Researcher: The target is a DUF3168 domain-containing protein from Alphaproteobacteria: MTDTAFPLQEAAFAAIASDPTVQSLLGNPVRFYDVAPESPTFPFAVFGDWKTSAYAGLPGAFEHDIRIRIFSRYGGRKETRQIMSALHDVLHDAPLSAPGHRLVSMRFVFSDVFLRADRGSWDGIMRFRAVDEVLAE

The starting design is a 78-residue minibinder: GPTYAELMEIFDKFMDENPEIEDPEEIFEAFVEFLKENGLIESEKEKVKSSNAELTWEEVKDDFIDYFKIYKPEKKNQ

Structure prediction before any mutation:
């Protein structure tokens, strides 16, 4: 079974990592991870669960449910919301180029922010939905 | 009923108060039962509101289980 998620995930990361606004917020090199380091520098972000399924009625097309989580220790929602806005602008309707795949759509679904008071952080969640096609050899 | 953000804040505390529950499905089931027992929700039939969407409880479960795995990862290579 060909891994249908990895090329798109790499393309999404490349777009995020090269964006100047994201770099101003998450650093350069960017603090955006697949798996967070043991003692991360704040603020940082990660991909959460990435779920891929067949797109109904279209052979070779796949739907991706993409999660991003943001972590900030700024004393309020501002930094988390700024990071979320930058990530939205990078990914929503982005013309991502993934080898062997054609991106049909990339759409923001929702976001929210919540406080982890006992850990002193404001966490964000973002969800995107993408559809792509695996190109014939 | 509580919003998505309010539920996540309650869930974060609930995880800390129930450290013995290591199974993601089990912790979420216990959380929903806790919410019902405390009158915070009546059922899982109504959608949960966020700042810019409404989510089914199936979607909430998926997000909350993802959150749980980030902070209390299942044992690996143990």

Where do they meet?

Modeller: All structures and outcomes here are computed, not measured. The site is mostly strands, where the target exposes F110, F114 and F71 beside the basic R67, R69, R116 and R127. The binder's first helix lies over F110 and F114, a loop and strand reach F110, and its third helix brings acids and tyrosines to the arginines.

Researcher: Each step builds on the best design so far, the parent. What does I70F+P73K do?

Modeller: It is predicted to bind better and becomes the parent. In the binder's third helix, I70 rested on target R69, while F70 meets target F71, a plausible aromatic pairing. K73 only grazes target V35, but binder E74 gains a salt bridge to R116. Either substitution could be responsible.

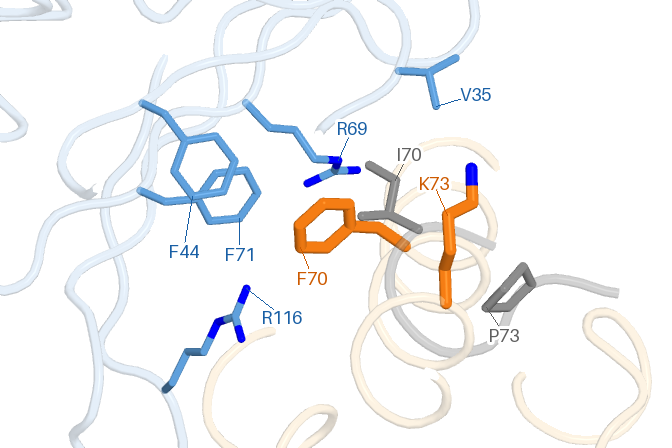
I70F+P73K near target V35, R69, F71 and R116, with old side chains gray, new ones orange and target residues blue. The close-ups each come from a single predicted structure, whose polar contacts are dashed; some don't hold up in repeat predictions, and the text doesn't count them.

Researcher: And N52G+D63Y?

Modeller: This is predicted to destabilize the complex greatly, leaving no reliable pose. The binder's loop residue N52 touched target F108 and F110 and hydrogen-bonded to the S111 backbone, while D63 paired with target R67 and R127. Losing both the amide and the charge may explain it.

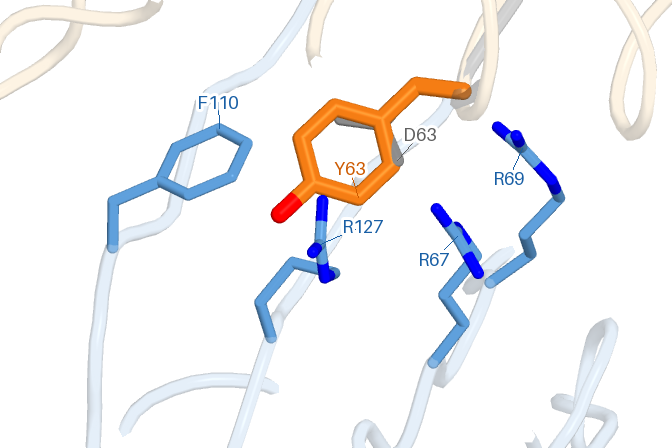
D63Y overlaid on the parent's pose, with target R67, R69, F110 and R127.

Researcher: What about N52L+D63R?

Modeller: Predicted binding is far worse, and the placement is uncertain. Leucine cannot supply N52's side-chain hydrogen bonding, and arginine at binder position 63 would face the target's own arginines, probably repelling them.

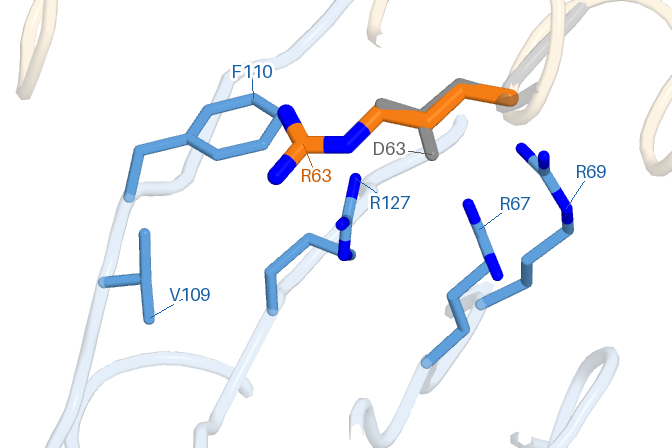
D63R overlaid on the parent's pose, with target R67, R69, F110 and R127.

Researcher: How does A5Y+D66S fare?

Modeller: It is predicted to bind much worse, with no trustworthy arrangement. Binder A5 lay close enough for a backbone hydrogen bond to target D112, so tyrosine may crowd that spot. Serine also cannot keep binder D66's salt bridge to target R69.

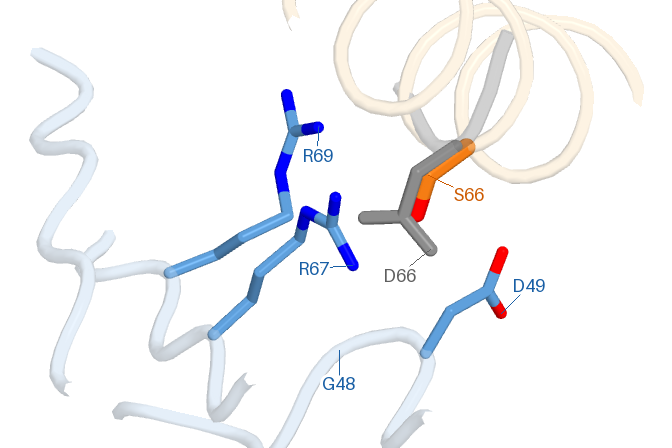
D66S beside target G48, D49, R67 and R69.

Researcher: And S51Y+L55M?

Modeller: A large destabilization is predicted, and the pose is doubtful. Binder S51 only brushed target S111 and D112, while L55, on a strand, leaned on F110. A bulky ring or a more flexible chain could disturb this stretch, but the contacts don't settle it.

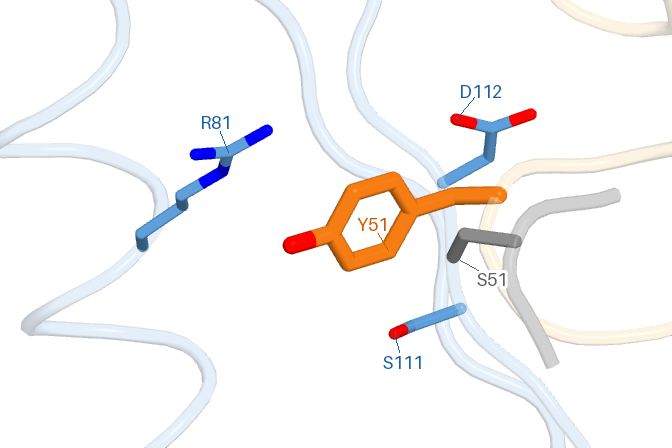
S51Y beside target R81, S111 and D112.

Researcher: What happens with E9D+D12E?

Modeller: The variant is predicted to bind far worse and has no dependable pose. In the binder's first helix, E9 lay against target F114 and hydrogen-bonded to the L115 backbone, which the shorter aspartate may not reach. D12 made little contact, and glutamate keeps its negative charge near target D118.

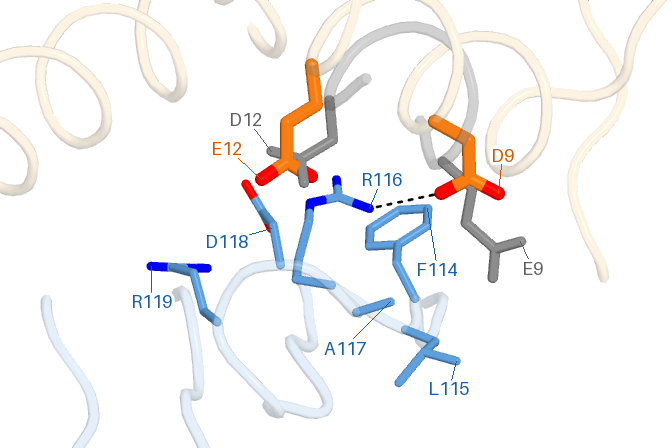
E9D+D12E along target F114, L115, R116 and D118.

Researcher: And L55V+D66L?

Modeller: The complex is predicted to be much less stable, its geometry unresolved. Valine shortens the binder's reach toward target F110. Leucine at 66 can neither pair with target R69 nor keep a side-chain hydrogen bond to the D49 backbone, so it probably suits that polar spot poorly.

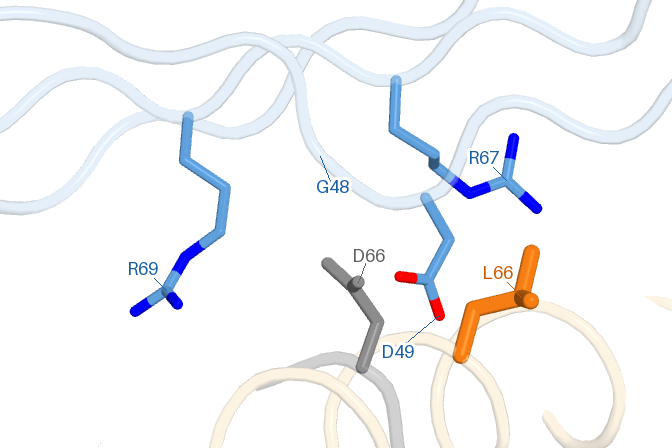
D66L beside target G48, D49, R67 and R69.

Researcher: What does Y4P+D12Y give?

Modeller: Far worse predicted binding, without a convincing pose. Binder Y4 covered target F110, D112 and I125, and proline removes that broad ring while constraining the backbone. That could hide whatever tyrosine does at the lightly engaged position 12.

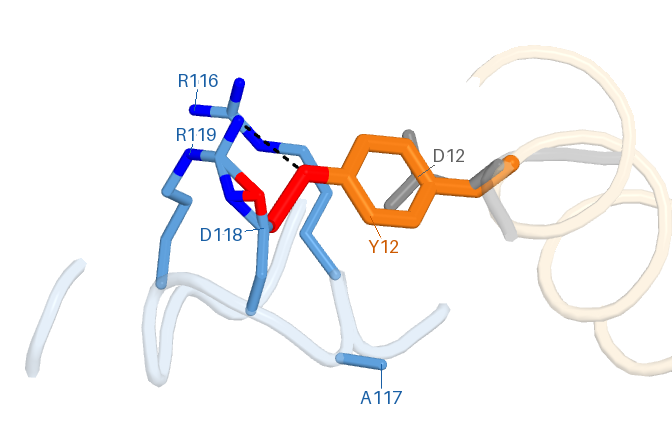
D12Y beside target R116, A117, D118 and R119.

Researcher: How about N52F+L55P?

Modeller: It is predicted to bind worse. Binder F52 still touches target F108 but loses N52's F110 contact and its hydrogen bond to the S111 backbone. P55 stays on F110, though proline generally suits strands poorly. New hydrogen bonds from binder S50 and S51 to S111 apparently don't compensate.

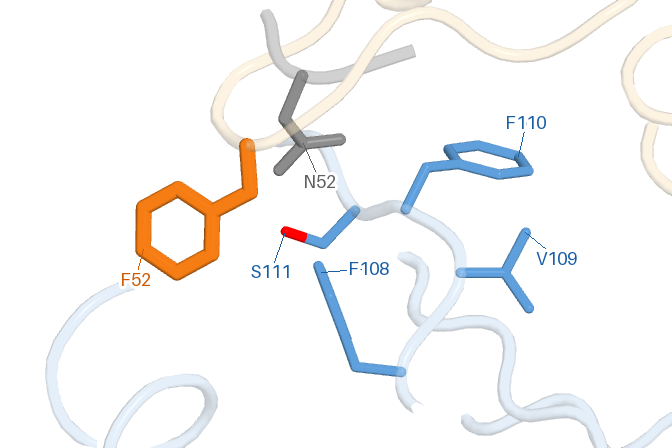
N52F beside target F108, V109, F110 and S111.

Researcher: And Y4F+L55Y?

Modeller: Together they are predicted to destabilize the complex severely, and no pose is credible. Both original binder residues touched target F110. Position 4 loses only a hydroxyl, while 55 gains a ring that may crowd their shared surface; the two effects cannot be separated.

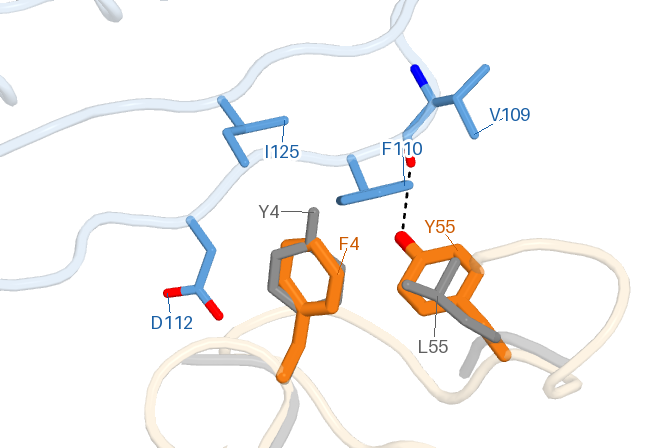
Y4F+L55Y around target V109, F110, D112 and I125.

Researcher: What comes of D12I+E59W?

Modeller: This step is predicted to stabilize the complex and is carried forward. Both binder acids made only glancing contact. I12 now nestles against target F114 and R116, and W59, in the third helix, spreads over target V109, F110, R127 and R129. The likely gain is buried surface, since arginine's long chain and flat tip also make good packing partners, but the credit is shared.

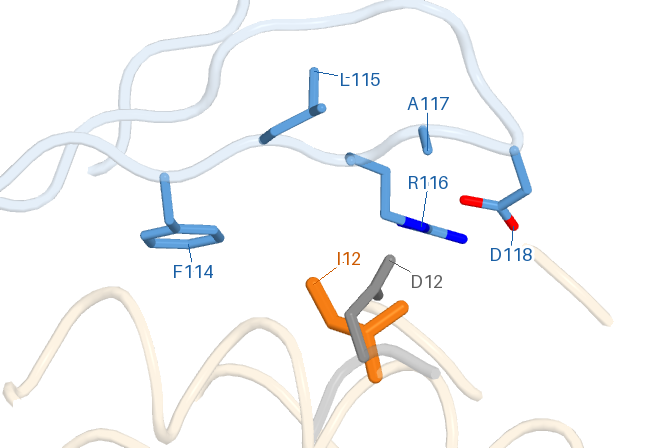
D12I beside target F114, L115, R116 and D118.

Researcher: And A5G+D66E?

Modeller: It is predicted to bind worse than the new parent. Binder E66 keeps D66's bonds to target R69 and the D49 backbone and adds a salt bridge to R67, though it sits near D49's negative charge. G5 makes a backbone hydrogen bond to target D112, but binder Y4 loses F114. Glycine may loosen the first helix.

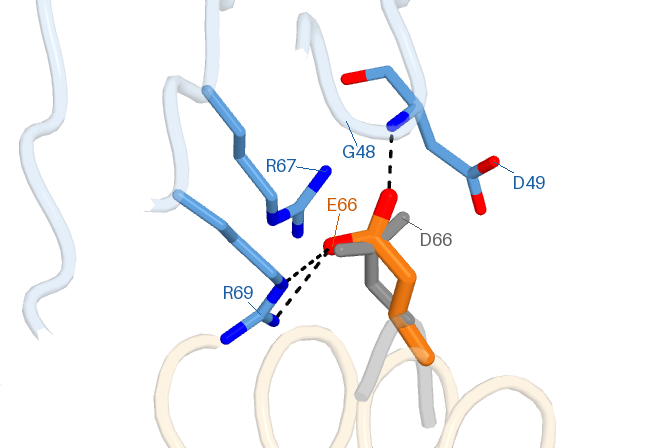
D66E beside target G48, D49, R67 and R69.

Researcher: What about Y4K+Y67W?

Modeller: Predicted binding is much worse, with the binder's position uncertain. Lysine replaces a ring that touched target F110, D112, F114 and I125. Binder Y67 lay on target R69 and F114 and hydrogen-bonded to R116 and D123, a network that the larger tryptophan, lacking a hydroxyl, probably cannot reproduce.

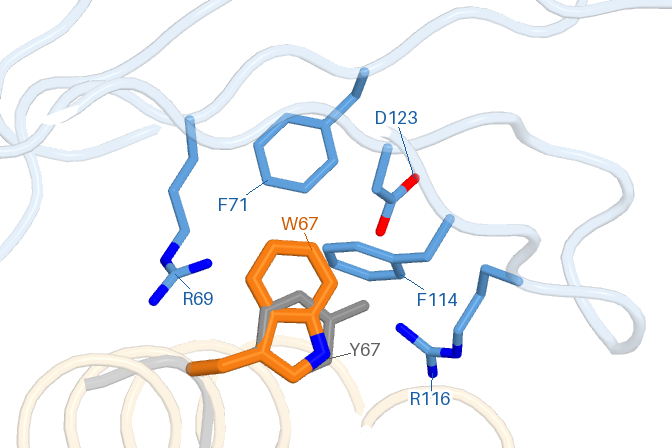
Y67W overlaid on the parent's pose, with target R69, F71, F114, R116 and D123.

Researcher: And Y4R+D62A?

Modeller: The pair is predicted to destabilize the complex sharply. Binder R4 retains target D112, F114 and I125, but leaves F110 and brings positive charge near R69. Alanine removes binder D62's salt bridges to target K51 and R67. Both substitutions plausibly suit this basic face less well.

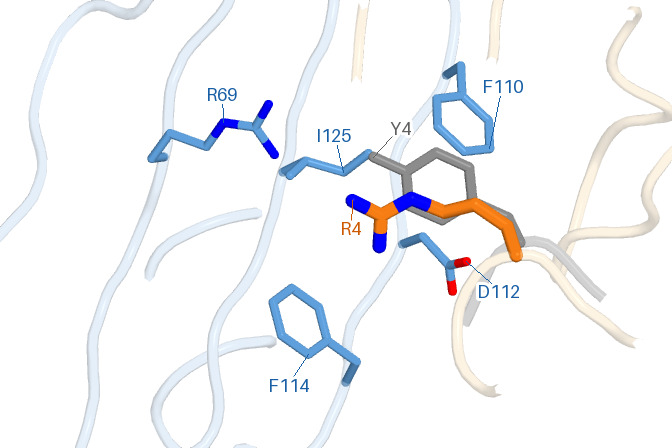
Y4R among target R69, F110, D112, F114 and I125.

Researcher: How does S51Y+L55W turn out?

Modeller: It is predicted to bind far worse. Binder S51 hydrogen-bonded to target D112 in this parent, whereas Y51 finds no lasting partner. W55 adds target V109 to its F110 contact, but binder N52 loses F108 and its bond to S111. The extra bulk seems to displace the loop.

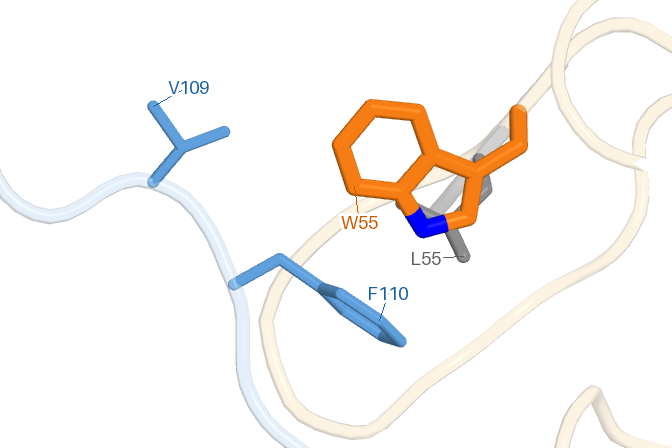
L55W beside target V109 and F110.

Researcher: And Y4R+K75D?

Modeller: Strong destabilization is predicted. Binder R4 forms a salt bridge with target D112 but gives up F114 and I125, suggesting that a charge pair is a poor exchange for the ring's coverage. In the third helix, D75 loses K75's salt bridge to target D118 and gains no stable contact, even with R116 nearby.

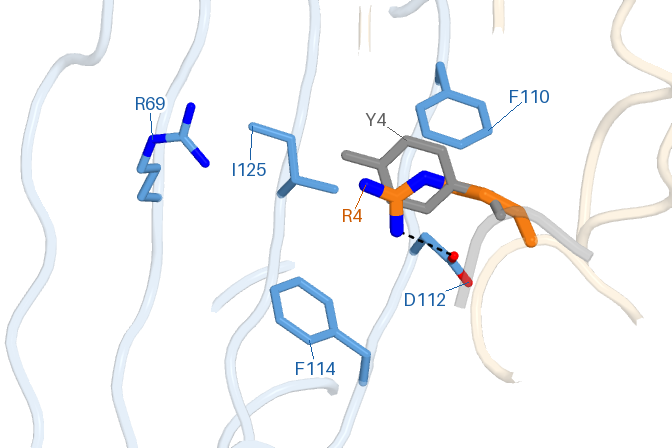
Y4R with target R69, F110, D112, F114 and I125.

Researcher: What does A5S+D66E do?

Modeller: It is predicted to bind better and becomes the parent. Where binder A5 skimmed the surface, S5 hydrogen-bonds to target D112 through both backbone and side chain, and touches F114. E66 again pairs with target R67 and R69. This variant differs from A5G+D66E only at position 5, so serine is favored over glycine there, probably for those added contacts. Whether E66 itself helps remains open.

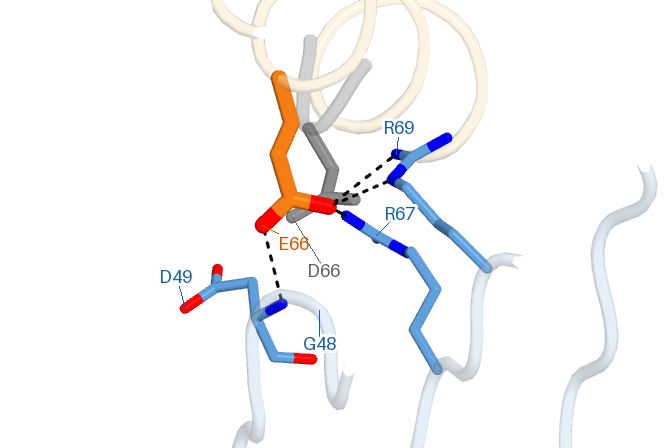
D66E with target G48, D49, R67 and R69.

Researcher: And M8F+W59Q?

Modeller: Predicted binding becomes far worse. Binder F8 contacts target F114 as M8 did, but Q59 just brushes R127, where W59 covered R67, F110 and R127. Losing that ring is a likely cause, though F8 may also disturb the first helix, where Y4 loses F114 and S5 loses a hydrogen bond to D112.

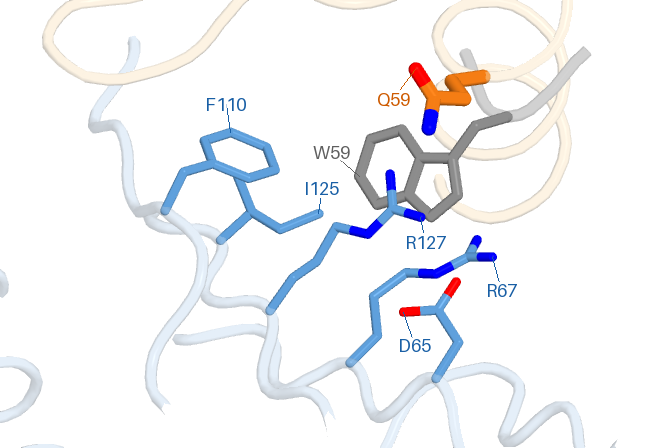
W59Q among target D65, R67, F110, I125 and R127.

Researcher: Which design is best overall?

Modeller: The one carrying I70F+P73K, D12I+E59W and A5S+D66E. It is predicted to bind far better than the start, with a confidently modelled interface: GPTYSELMEIFIKFMDENPEIEDPEEIFEAFVEFLKENGLIESEKEKVKSSNAELTWEWVKDDFIEYFKFYKKEKKNQ

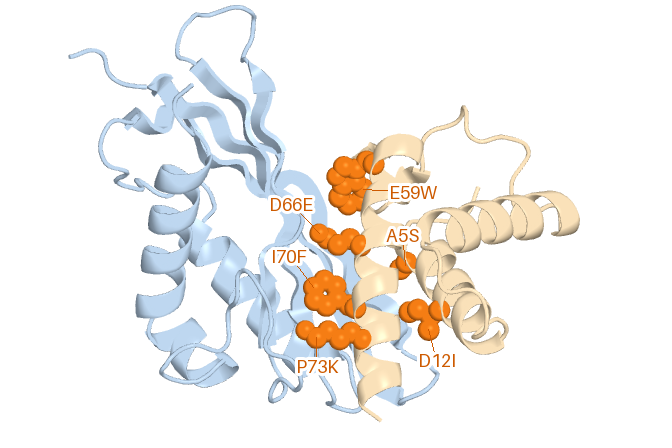
The final complex, with the target pale blue, the binder pale orange and side chains that differ from the start as orange spheres.

Researcher: What does this target want from a binder?

Modeller: The predictions favor covering its exposed phenylalanines. Binder Y4, L55 and W59 meet target F110; Y4, M8 and I12 meet F114; and Y67 and F70 meet F71. That suggests aromatic rings at 4, 59, 67 and 70, and aliphatic chains at 8, 12 and 55.

Around that packing, they favor acids at binder positions 62, 63 and 66 for target K51, R67 and R69, and at 74 for R116. Hydrogen bonds complete the fit: a small serine at 5 to target D112, glutamate at 9 to the L115 backbone, and Y67's hydroxyl toward R116 and D123.

They argue against removing those acids, putting positive charge or proline at binder position 4, placing glycine or tyrosine at 5, and adding bulk at 51, 52 or 55. Because substitutions come in pairs, most of these single-position preferences remain inferences.